Design review of a nanobody against a Bacteroides YdhG-like protein

The target was a YdhG-like domain-containing protein from unclassified Bacteroides.

Target sequence: MNDDPKVIEYINAAQSHQKEIMLTIRKMIFELVPDVGEAIKWGTPVYSRIKNICYMAAFKKHVTFAFYNGQMLKDPDGILEGTGKMMKHIKFKKIEDVDQEQIKKWILEGFYV

Starting nanobody, numbered sequentially along the chain: QVQLVESGGGLVQAGGSLRLSCAASGFNPRIIIMRWYRQAPGKEREWVAAILYRYGLTYYADSVKGRFTISRDNAKNTVYLQMNSLKPEDTAVYYCNVVSVNGSRSRSEYWGQGTQVTVSA

A model of the two together, with the target as the first chain:
């Protein structure tokens, strides 16, 4: 039981398609990391265990899903973006952009590796 | 009853090889990751290698990359660490570690008892 009502408010305030994207990502995080910490930090939902692991943020034309330490994430197709060594992110414009098996893999890597 | 049993340690000359095993029993198919750690005398325990159970993806510490290989046998719930090109610096007690998720309520972490690896010059 780790849900934060402020995160729910953030998600519910987003555009309908962005809400669907964020709820899908959130569901995968809780399924794979049932003891995850969830909070609003720097204005967006942040997911943590001991330290901050990933966040998601709704922007006007996309939802960003980002990992604070992406160096261990396997990405042979070069899908993740980021100019630094550590933070990596991906952008979604619509629910069909969410490859759930790929996102689950990165969630597992971020929280457990 | 969750149990982890390591085996395969021993004394070996530098440049040699050993294969460690970690047999896991009492787990449902909710194992998330199996890991190897090691602890040399007077040092902190350090991570060596990991395998994500669902995807079979493998990860290594820089100090062992290219020399060690983690693998699994799903039929036996056993994880292996093949250690090649061993160095005296690899001397340590090697521990198996398993993280599992039990339903939507908790994560559990289990440790084996350890197996000694000694690499002589």
């Amino acid at each position: 039981m780790n849900d934060d009502p402020k995160v729910i408010e953030y998600i519910n305030a987003a555009q309908s398609h962005q809400k669907e994207i964020m709820l899908t990502i959130r569901k995968m995080i809780f399924e794979l990391v049932p003891d995850v910490g969830e909070a609003i930090k720097w204005g967006t939902p942040v997911y943590s265990r001991i330290k901050n692991i990933c966040y998601m943020a709704a922007f006007k034309k996309h939802v960003t899903f980002a990992f604070y330490n992406g160096q261990m994430l396997k990405d042979p197709d070069g899908i993740l973006e980021g100019t630094g060594k550590m933070m990596k992110h991906i952008k979604f414009k619509k629910i069909e952009d969410v490859d759930q098996e790929q996102i689950k893999k990165w969630i597992l890597e971020g929280f457990y590796v | 009853q969750v149990q982890l049993v390591e085996s395969g340690g021993g004394l070996v000359q530098a440049g040699g090889s050993l294969r460690l095993s970690c047999a896991a029993s009492g787990f449902n198919p909710r194992i998330i990751i199996m890991r190897w750690y090691r602890q040399a005398p007077g040092k902190e325990r350090e991570w060596v290698a990991a395998i994500l159970y669902r995807y079979g993806l493998t990860y290594y510490a820089d100090s062992v990359k290219g020399r060690f290989t983690i693998s699994r046998d799903n039929a036996k719930n056993t994880v292996y660490l093949q250690m090649n090109s061993l160095k005296p610096e690899d001397t340590a007690v090697y521990y198996c570690n398993v993280v599992s998720v039990n339903g939507s309520r908790s994560r559990s972490e289990y440790w084996g008892q350890g197996t000694q690896v000694t690499v002589s010059a």

All structures and changes in binding described here were computed, not measured.

In round 1, the binder took isoleucine in place of Tyr55 and phenylalanine in place of both Leu57 and Tyr59, and was predicted to bind far more loosely. In the starting CDR2 loop, Tyr55 and Tyr59 had hydrogen-bonded to the target's Glu101 and Glu109, respectively. Neither replacement had a hydroxyl to donate to a carboxylate, a plausible cost, though the variant could not be placed reliably.

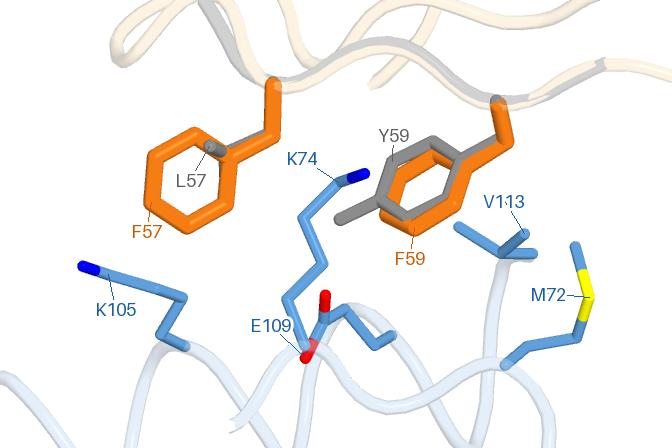
Phenylalanine in place of Tyr59 and Leu57, overlaid on the parent's pose, with old side chains gray, new ones orange and target Met72, Lys74, Lys105, Glu109 and Val113 blue. Dashes in these pictures mark polar contacts in a single prediction; the text counts only contacts that most of the models share.

Round 2 put methionine in place of Ile33, glutamine in place of Tyr55 and glutamate in place of Thr58. Versus the parent sequence, still the starting design, it was expected to bind much worse. No dependable complex emerged. Glutamine could form hydrogen bonds but lacked the ring that had rested on target Lys105 and Leu108, which may have contributed.

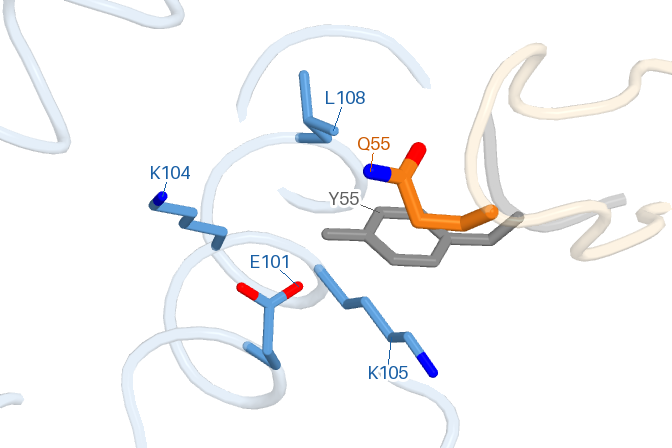
Glutamine in place of Tyr55, with target Glu101, Lys104, Lys105 and Leu108.

With tryptophan in place of Tyr59 and glycine in place of Arg105 in round 3, predicted binding deteriorated sharply. Binder Arg105 had only grazed target Pro34, whereas Tyr59 had sat among target Met72, Lys74, Glu109 and Val113. That made position 59 the likelier cause in this background, but the new contacts were uncertain.

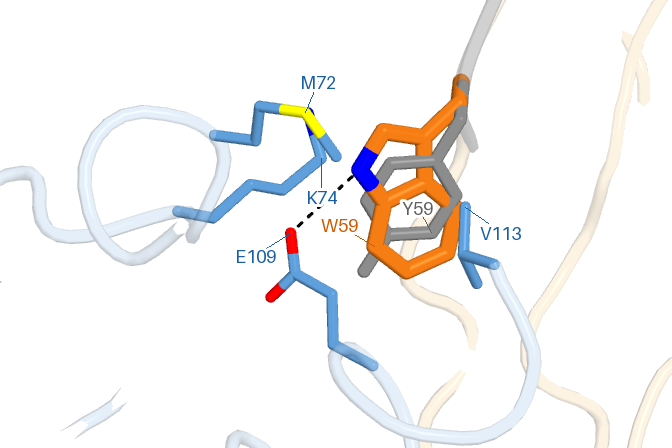
Tryptophan in place of Tyr59, with target Met72, Lys74, Glu109 and Val113.

Round 4, with phenylalanine in place of Ile33, methionine in place of Leu57 and serine in place of Arg107, was a heavy loser for predicted binding. Serine could not keep the salt bridge from CDR3 to target Asp35, and phenylalanine in CDR1 may have crowded target Tyr112 and Val113. There was no trustworthy structure to check either idea.

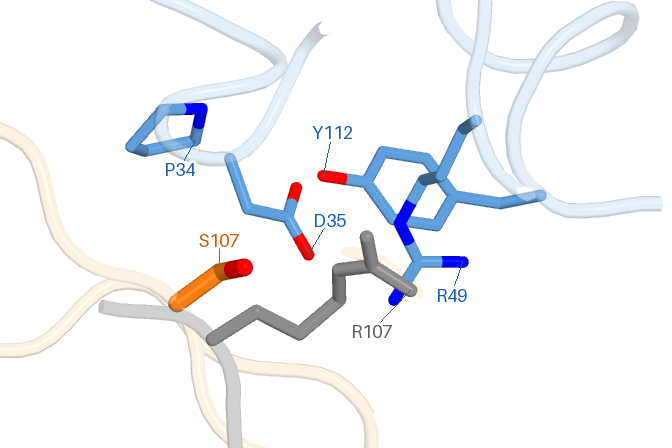
Serine in place of Arg107, with target Pro34, Asp35, Arg49 and Tyr112.

As a result of tyrosine in place of Leu57 and glutamine in place of Tyr59 in round 5, much of the predicted affinity was lost. Leu57 had lain against target Lys74 and Lys105, whose long hydrocarbon stems suit a nonpolar neighbor. The binding mode was unresolved, but adding bulk there while removing the ring at 59 probably disturbed CDR2's fit.

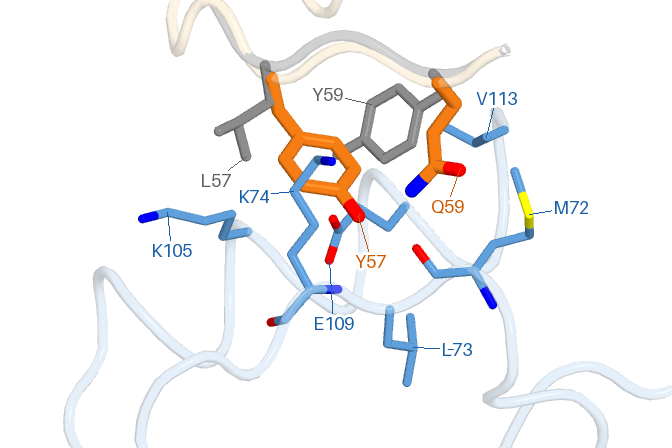
Glutamine in place of Tyr59 and tyrosine in place of Leu57, overlaid on the parent's pose near target Met72, Lys74, Lys105 and Glu109.

Round 6 introduced proline in place of Arg35, leucine in place of Tyr55 and glycine in place of Ser104, and modelled binding was far looser. Of the original residues, only Tyr55 had made substantial contact. Its loss was one possible cause and backbone strain from proline another, with no reliable complex to distinguish them.

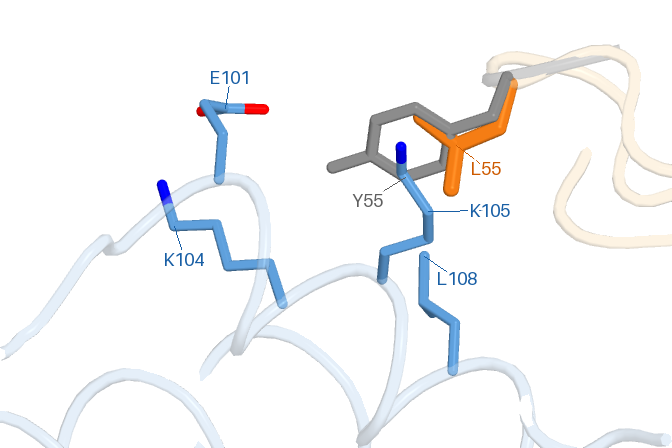
Leucine in place of Tyr55, overlaid on the parent's pose near target Glu101, Lys105 and Leu108.

Round 7 combined lysine in place of Tyr55, serine in place of Leu57 and valine in place of Arg107, and was predicted to bind much worse than the parent sequence. Its placement was uncertain. The mutations brought positive charge toward target Lys105, shrank a nonpolar contact and removed the partner of target Asp35, any of which could have hurt.

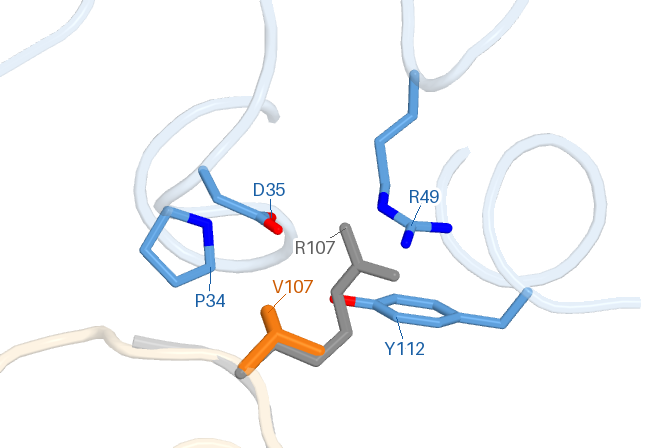
Valine in place of Arg107, overlaid on the parent's pose near target Pro34, Asp35, Arg49 and Tyr112.

In round 8, with leucine in place of Ile33, tyrosine in place of Arg35 and isoleucine in place of Leu57, computed binding deteriorated greatly. Two mutations merely moved a branch on side chains touching the target, and Arg35 had only brushed target Tyr112. The old contacts did not explain so large a drop, and new ones could not be assigned.

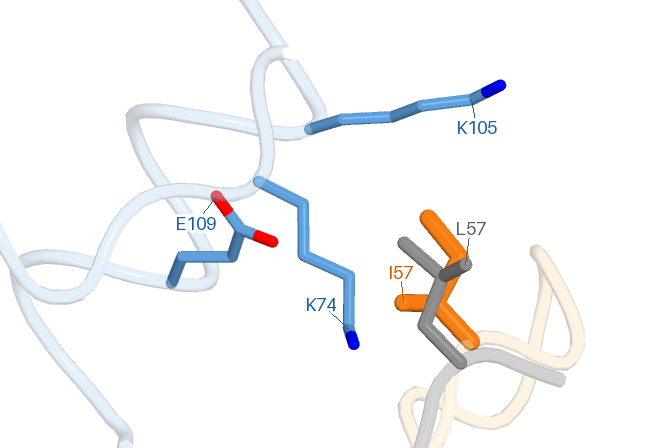
Isoleucine in place of Leu57, with target Lys74, Lys105 and Glu109.

Tyrosine in place of Ile32, histidine in place of Leu52 and aspartate in place of Ser104 made round 9 a predicted loser by a wide margin. Leu52 had covered target Leu108 and Val113, a nonpolar patch probably ill suited to histidine. Ile32's contact with target Tyr112 was also at stake, and the variant found no convincing pose.

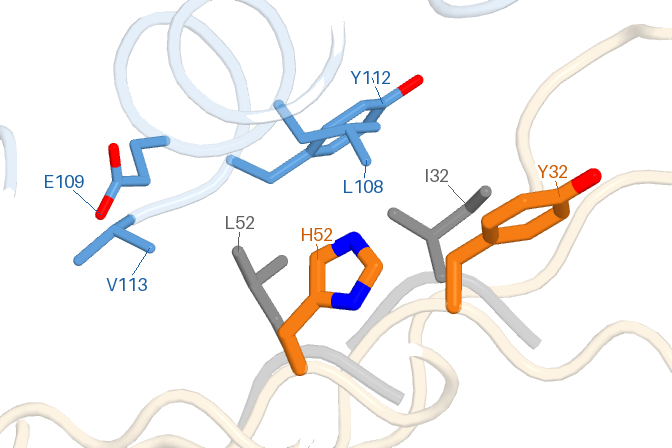
Histidine in place of Leu52 and tyrosine in place of Ile32, overlaid on the parent's pose near target Leu108, Tyr112 and Val113.

With phenylalanine in place of Ile32 and valine in place of Ile33 in round 10, predicted affinity was gained. The larger Phe32 left target Tyr112 for target Leu32 and Leu108, while the smaller Val33 kept Tyr112 and let go of Val113. Elsewhere, binder Tyr59 lost target Met72, and Arg107 withdrew from target Asp35 and the like-charged Arg49, which formed a salt bridge with the binder's own Glu109. Either CDR1 packing or better charge pairing may have helped. Both mutations entered the parent sequence.

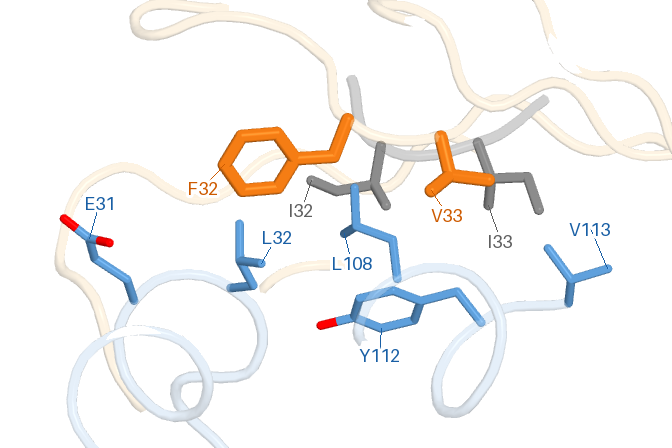
Phenylalanine in place of Ile32 and valine in place of Ile33, with target Leu32, Leu108, Tyr112 and Val113.

Round 11 put isoleucine in place of Phe32, tryptophan in place of Tyr59 and valine in place of Arg107, and was predicted to bind more tightly. The pose shifted, and Ile32 returned to target Tyr112. Trp59 gave up tyrosine's hydrogen bond to target Glu109 for one to the Met72 backbone, a natural partner for an indole NH, and lay against Met72, Lys74, Glu109 and Val113. Val107 settled on target Pro34 and Asp35, while binder Glu109 lost its salt bridge and Arg105 eased off Pro34.

This became the parent sequence. Trp59 and Val107 had each appeared in a losing round, so their value probably depended on the accompanying residues.

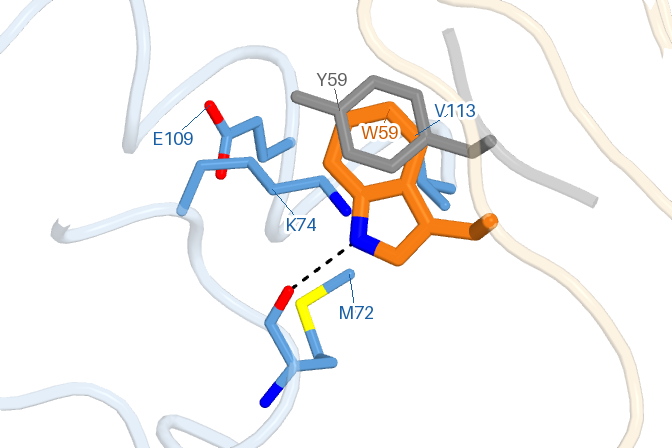
Tryptophan in place of Tyr59, with target Met72, Lys74, Glu109 and Val113.

Round 12 tried phenylalanine in place of Ile32, glycine in place of Tyr55 and threonine in place of Arg105. Versus the new parent sequence, it was expected to bind far worse. No reliable complex resulted. Glycine removed the side chain resting on target Lys105 and may have loosened CDR2, although Phe32 might also have suited the shifted pose poorly.

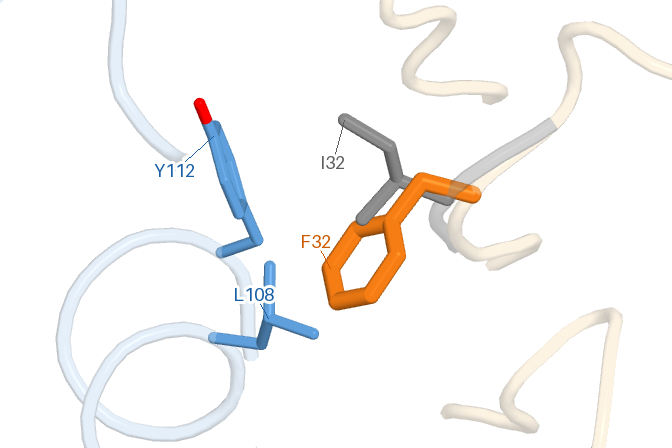
Phenylalanine in place of Ile32, with target Leu108 and Tyr112.

With valine in place of Arg35, lysine in place of Tyr55 and serine in place of Arg105 in round 13, predicted binding deteriorated steeply. By then Arg35 hydrogen-bonded to the backbone of target Tyr112, despite lying near target Arg49. Valine's side chain could not do so, and Lys55 may have repelled target Lys105, though the variant's position remained unclear.

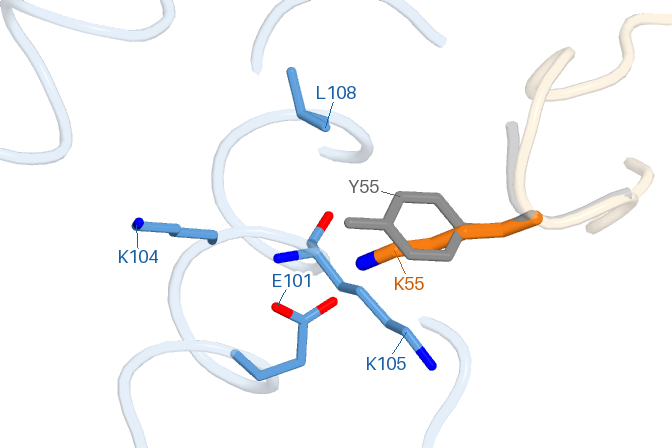
Lysine in place of Tyr55, overlaid on the parent's pose near target Glu101, Lys105 and Leu108.

Round 14, with aspartate in place of Leu57, glutamate in place of Thr58 and isoleucine in place of Trp59, was a loser for modelled binding. Asp57 gained a salt bridge to target Lys105 but sat near the negative target Glu109. Glu58 kept the hydrogen bond to target Lys74, which used the binder's backbone. Ile59 no longer reached target Met72 or Lys74, and new contacts from binder Trp47 and Ala50 to target Val113 apparently did not compensate.

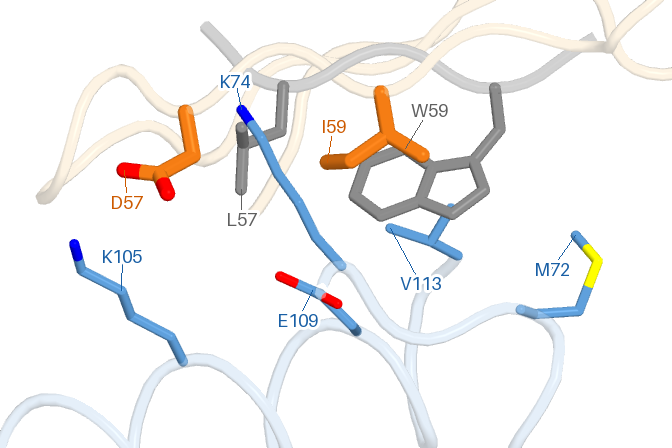
Isoleucine in place of Trp59 and aspartate in place of Leu57, with target Met72, Lys74, Lys105, Glu109 and Val113.

As a result of aspartate in place of Val33, tyrosine in place of Arg35 and valine in place of Arg105 in round 15, a great deal of computed affinity was lost. Val33 and Arg35 had both held target Tyr112. Burying a carboxylate beside that ring and removing arginine's hydrogen bond were plausible penalties, with no dependable structure to confirm them.

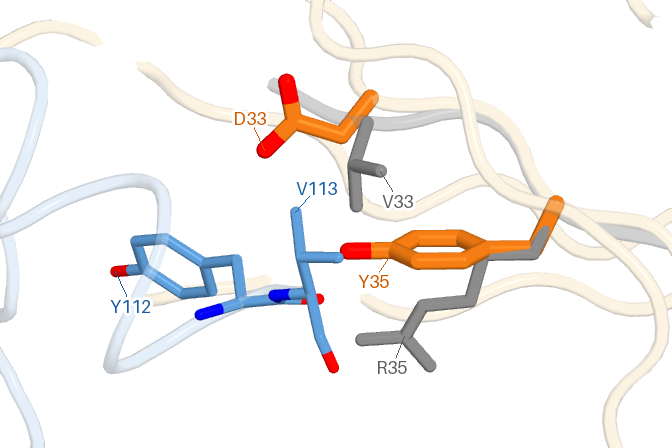
Aspartate in place of Val33 and tyrosine in place of Arg35, overlaid on the parent's pose near target Tyr112 and Val113.

Round 16 put isoleucine in place of Val99, glycine in place of Arg105 and threonine in place of Ser106, and was predicted to bind more tightly. These CDR3 contacts hardly changed: Ile99 still met target Tyr112, Gly105 skimmed target Pro34, and Thr106 made no lasting contact. Isoleucine's extra carbon or glycine's flexibility may have improved the fit, but the contacts did not settle it. All three joined the parent sequence.

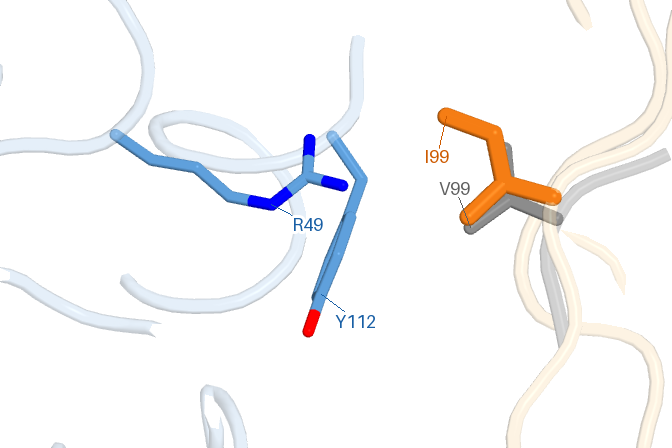
Isoleucine in place of Val99, with target Arg49 and Tyr112.

In round 17, the binder with serine in place of Leu57 and glutamate in place of Val101 was expected to bind worse than the parent sequence. Leu57 had leaned on target Lys105, whereas the short, polar serine scarcely reached it or Lys74. Binder position 101 only grazed target Pro34 before and after. Lost packing, added charge or both could have been responsible.

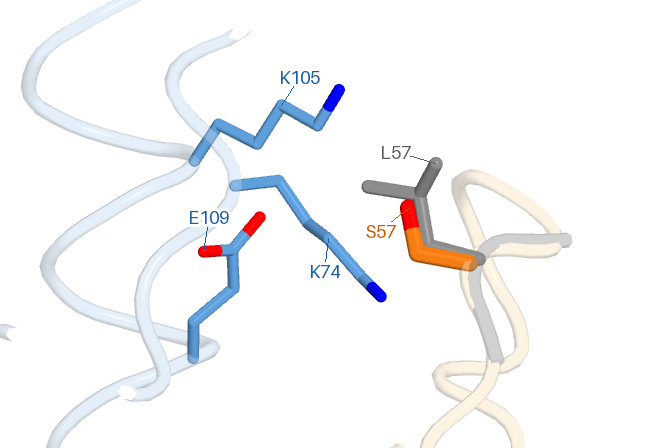
Serine in place of Leu57, with target Lys74, Lys105 and Glu109.

With glycine in place of Pro29 and glutamate in place of Val101 in round 18, predicted binding deteriorated. Binder position 29 made no consistent contact either way, and position 101 lost its faint touch on target Pro34, so the contacts explained little. Glycine may have slackened CDR1. The glutamate, shared with round 17, was also suspect but was never tested alone.

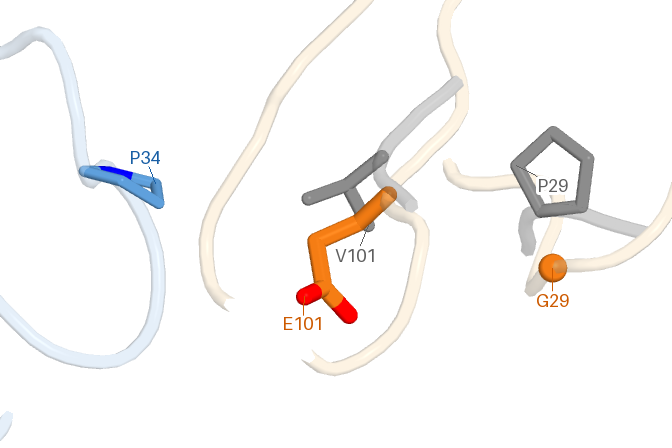
Glutamate in place of Val101 and glycine in place of Pro29, with target Pro34.

The best design was that of round 16, predicted to bind far better than the start and with a confidently modelled interface. It carried valine in place of Ile33, tryptophan in place of Tyr59, isoleucine in place of Val99, glycine in place of Arg105, threonine in place of Ser106 and valine in place of Arg107.

Final sequence: QVQLVESGGGLVQAGGSLRLSCAASGFNPRIIVMRWYRQAPGKEREWVAAILYRYGLTWYADSVKGRFTISRDNAKNTVYLQMNSLKPEDTAVYYCNVISVNGSGTVSEYWGQGTQVTVSA

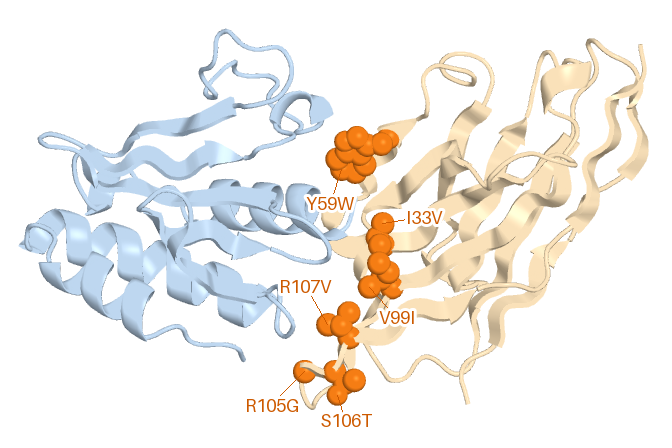
The final complex, with the target pale blue, the binder pale orange and side chains that differ from the start as orange spheres.

The predictions favored branched nonpolar side chains at binder positions 32, 33 and 99 around target Tyr112, with Arg35 hydrogen-bonding to its backbone. In CDR2 they favored Leu52, Tyr55 and Leu57 along the helical surface formed by target Lys105, Leu108 and Glu109, and a backbone hydrogen bond from position 58 to target Lys74. Position 59 did best as a large aromatic able to donate a hydrogen bond, with tryptophan succeeding alongside Val33 and Val107. That compact valine at 107 covered target Pro34 and Asp35 without bringing positive charge near Arg49.

The predictions disfavored every variant that replaced binder Arg35, Tyr55 or Leu57, as well as those with a nonaromatic residue at 59, histidine at 52, or an acidic residue at 33 or 101. Because mutations always came in groups, these preferences applied to combinations, and a residue from a losing round could still belong in a better design.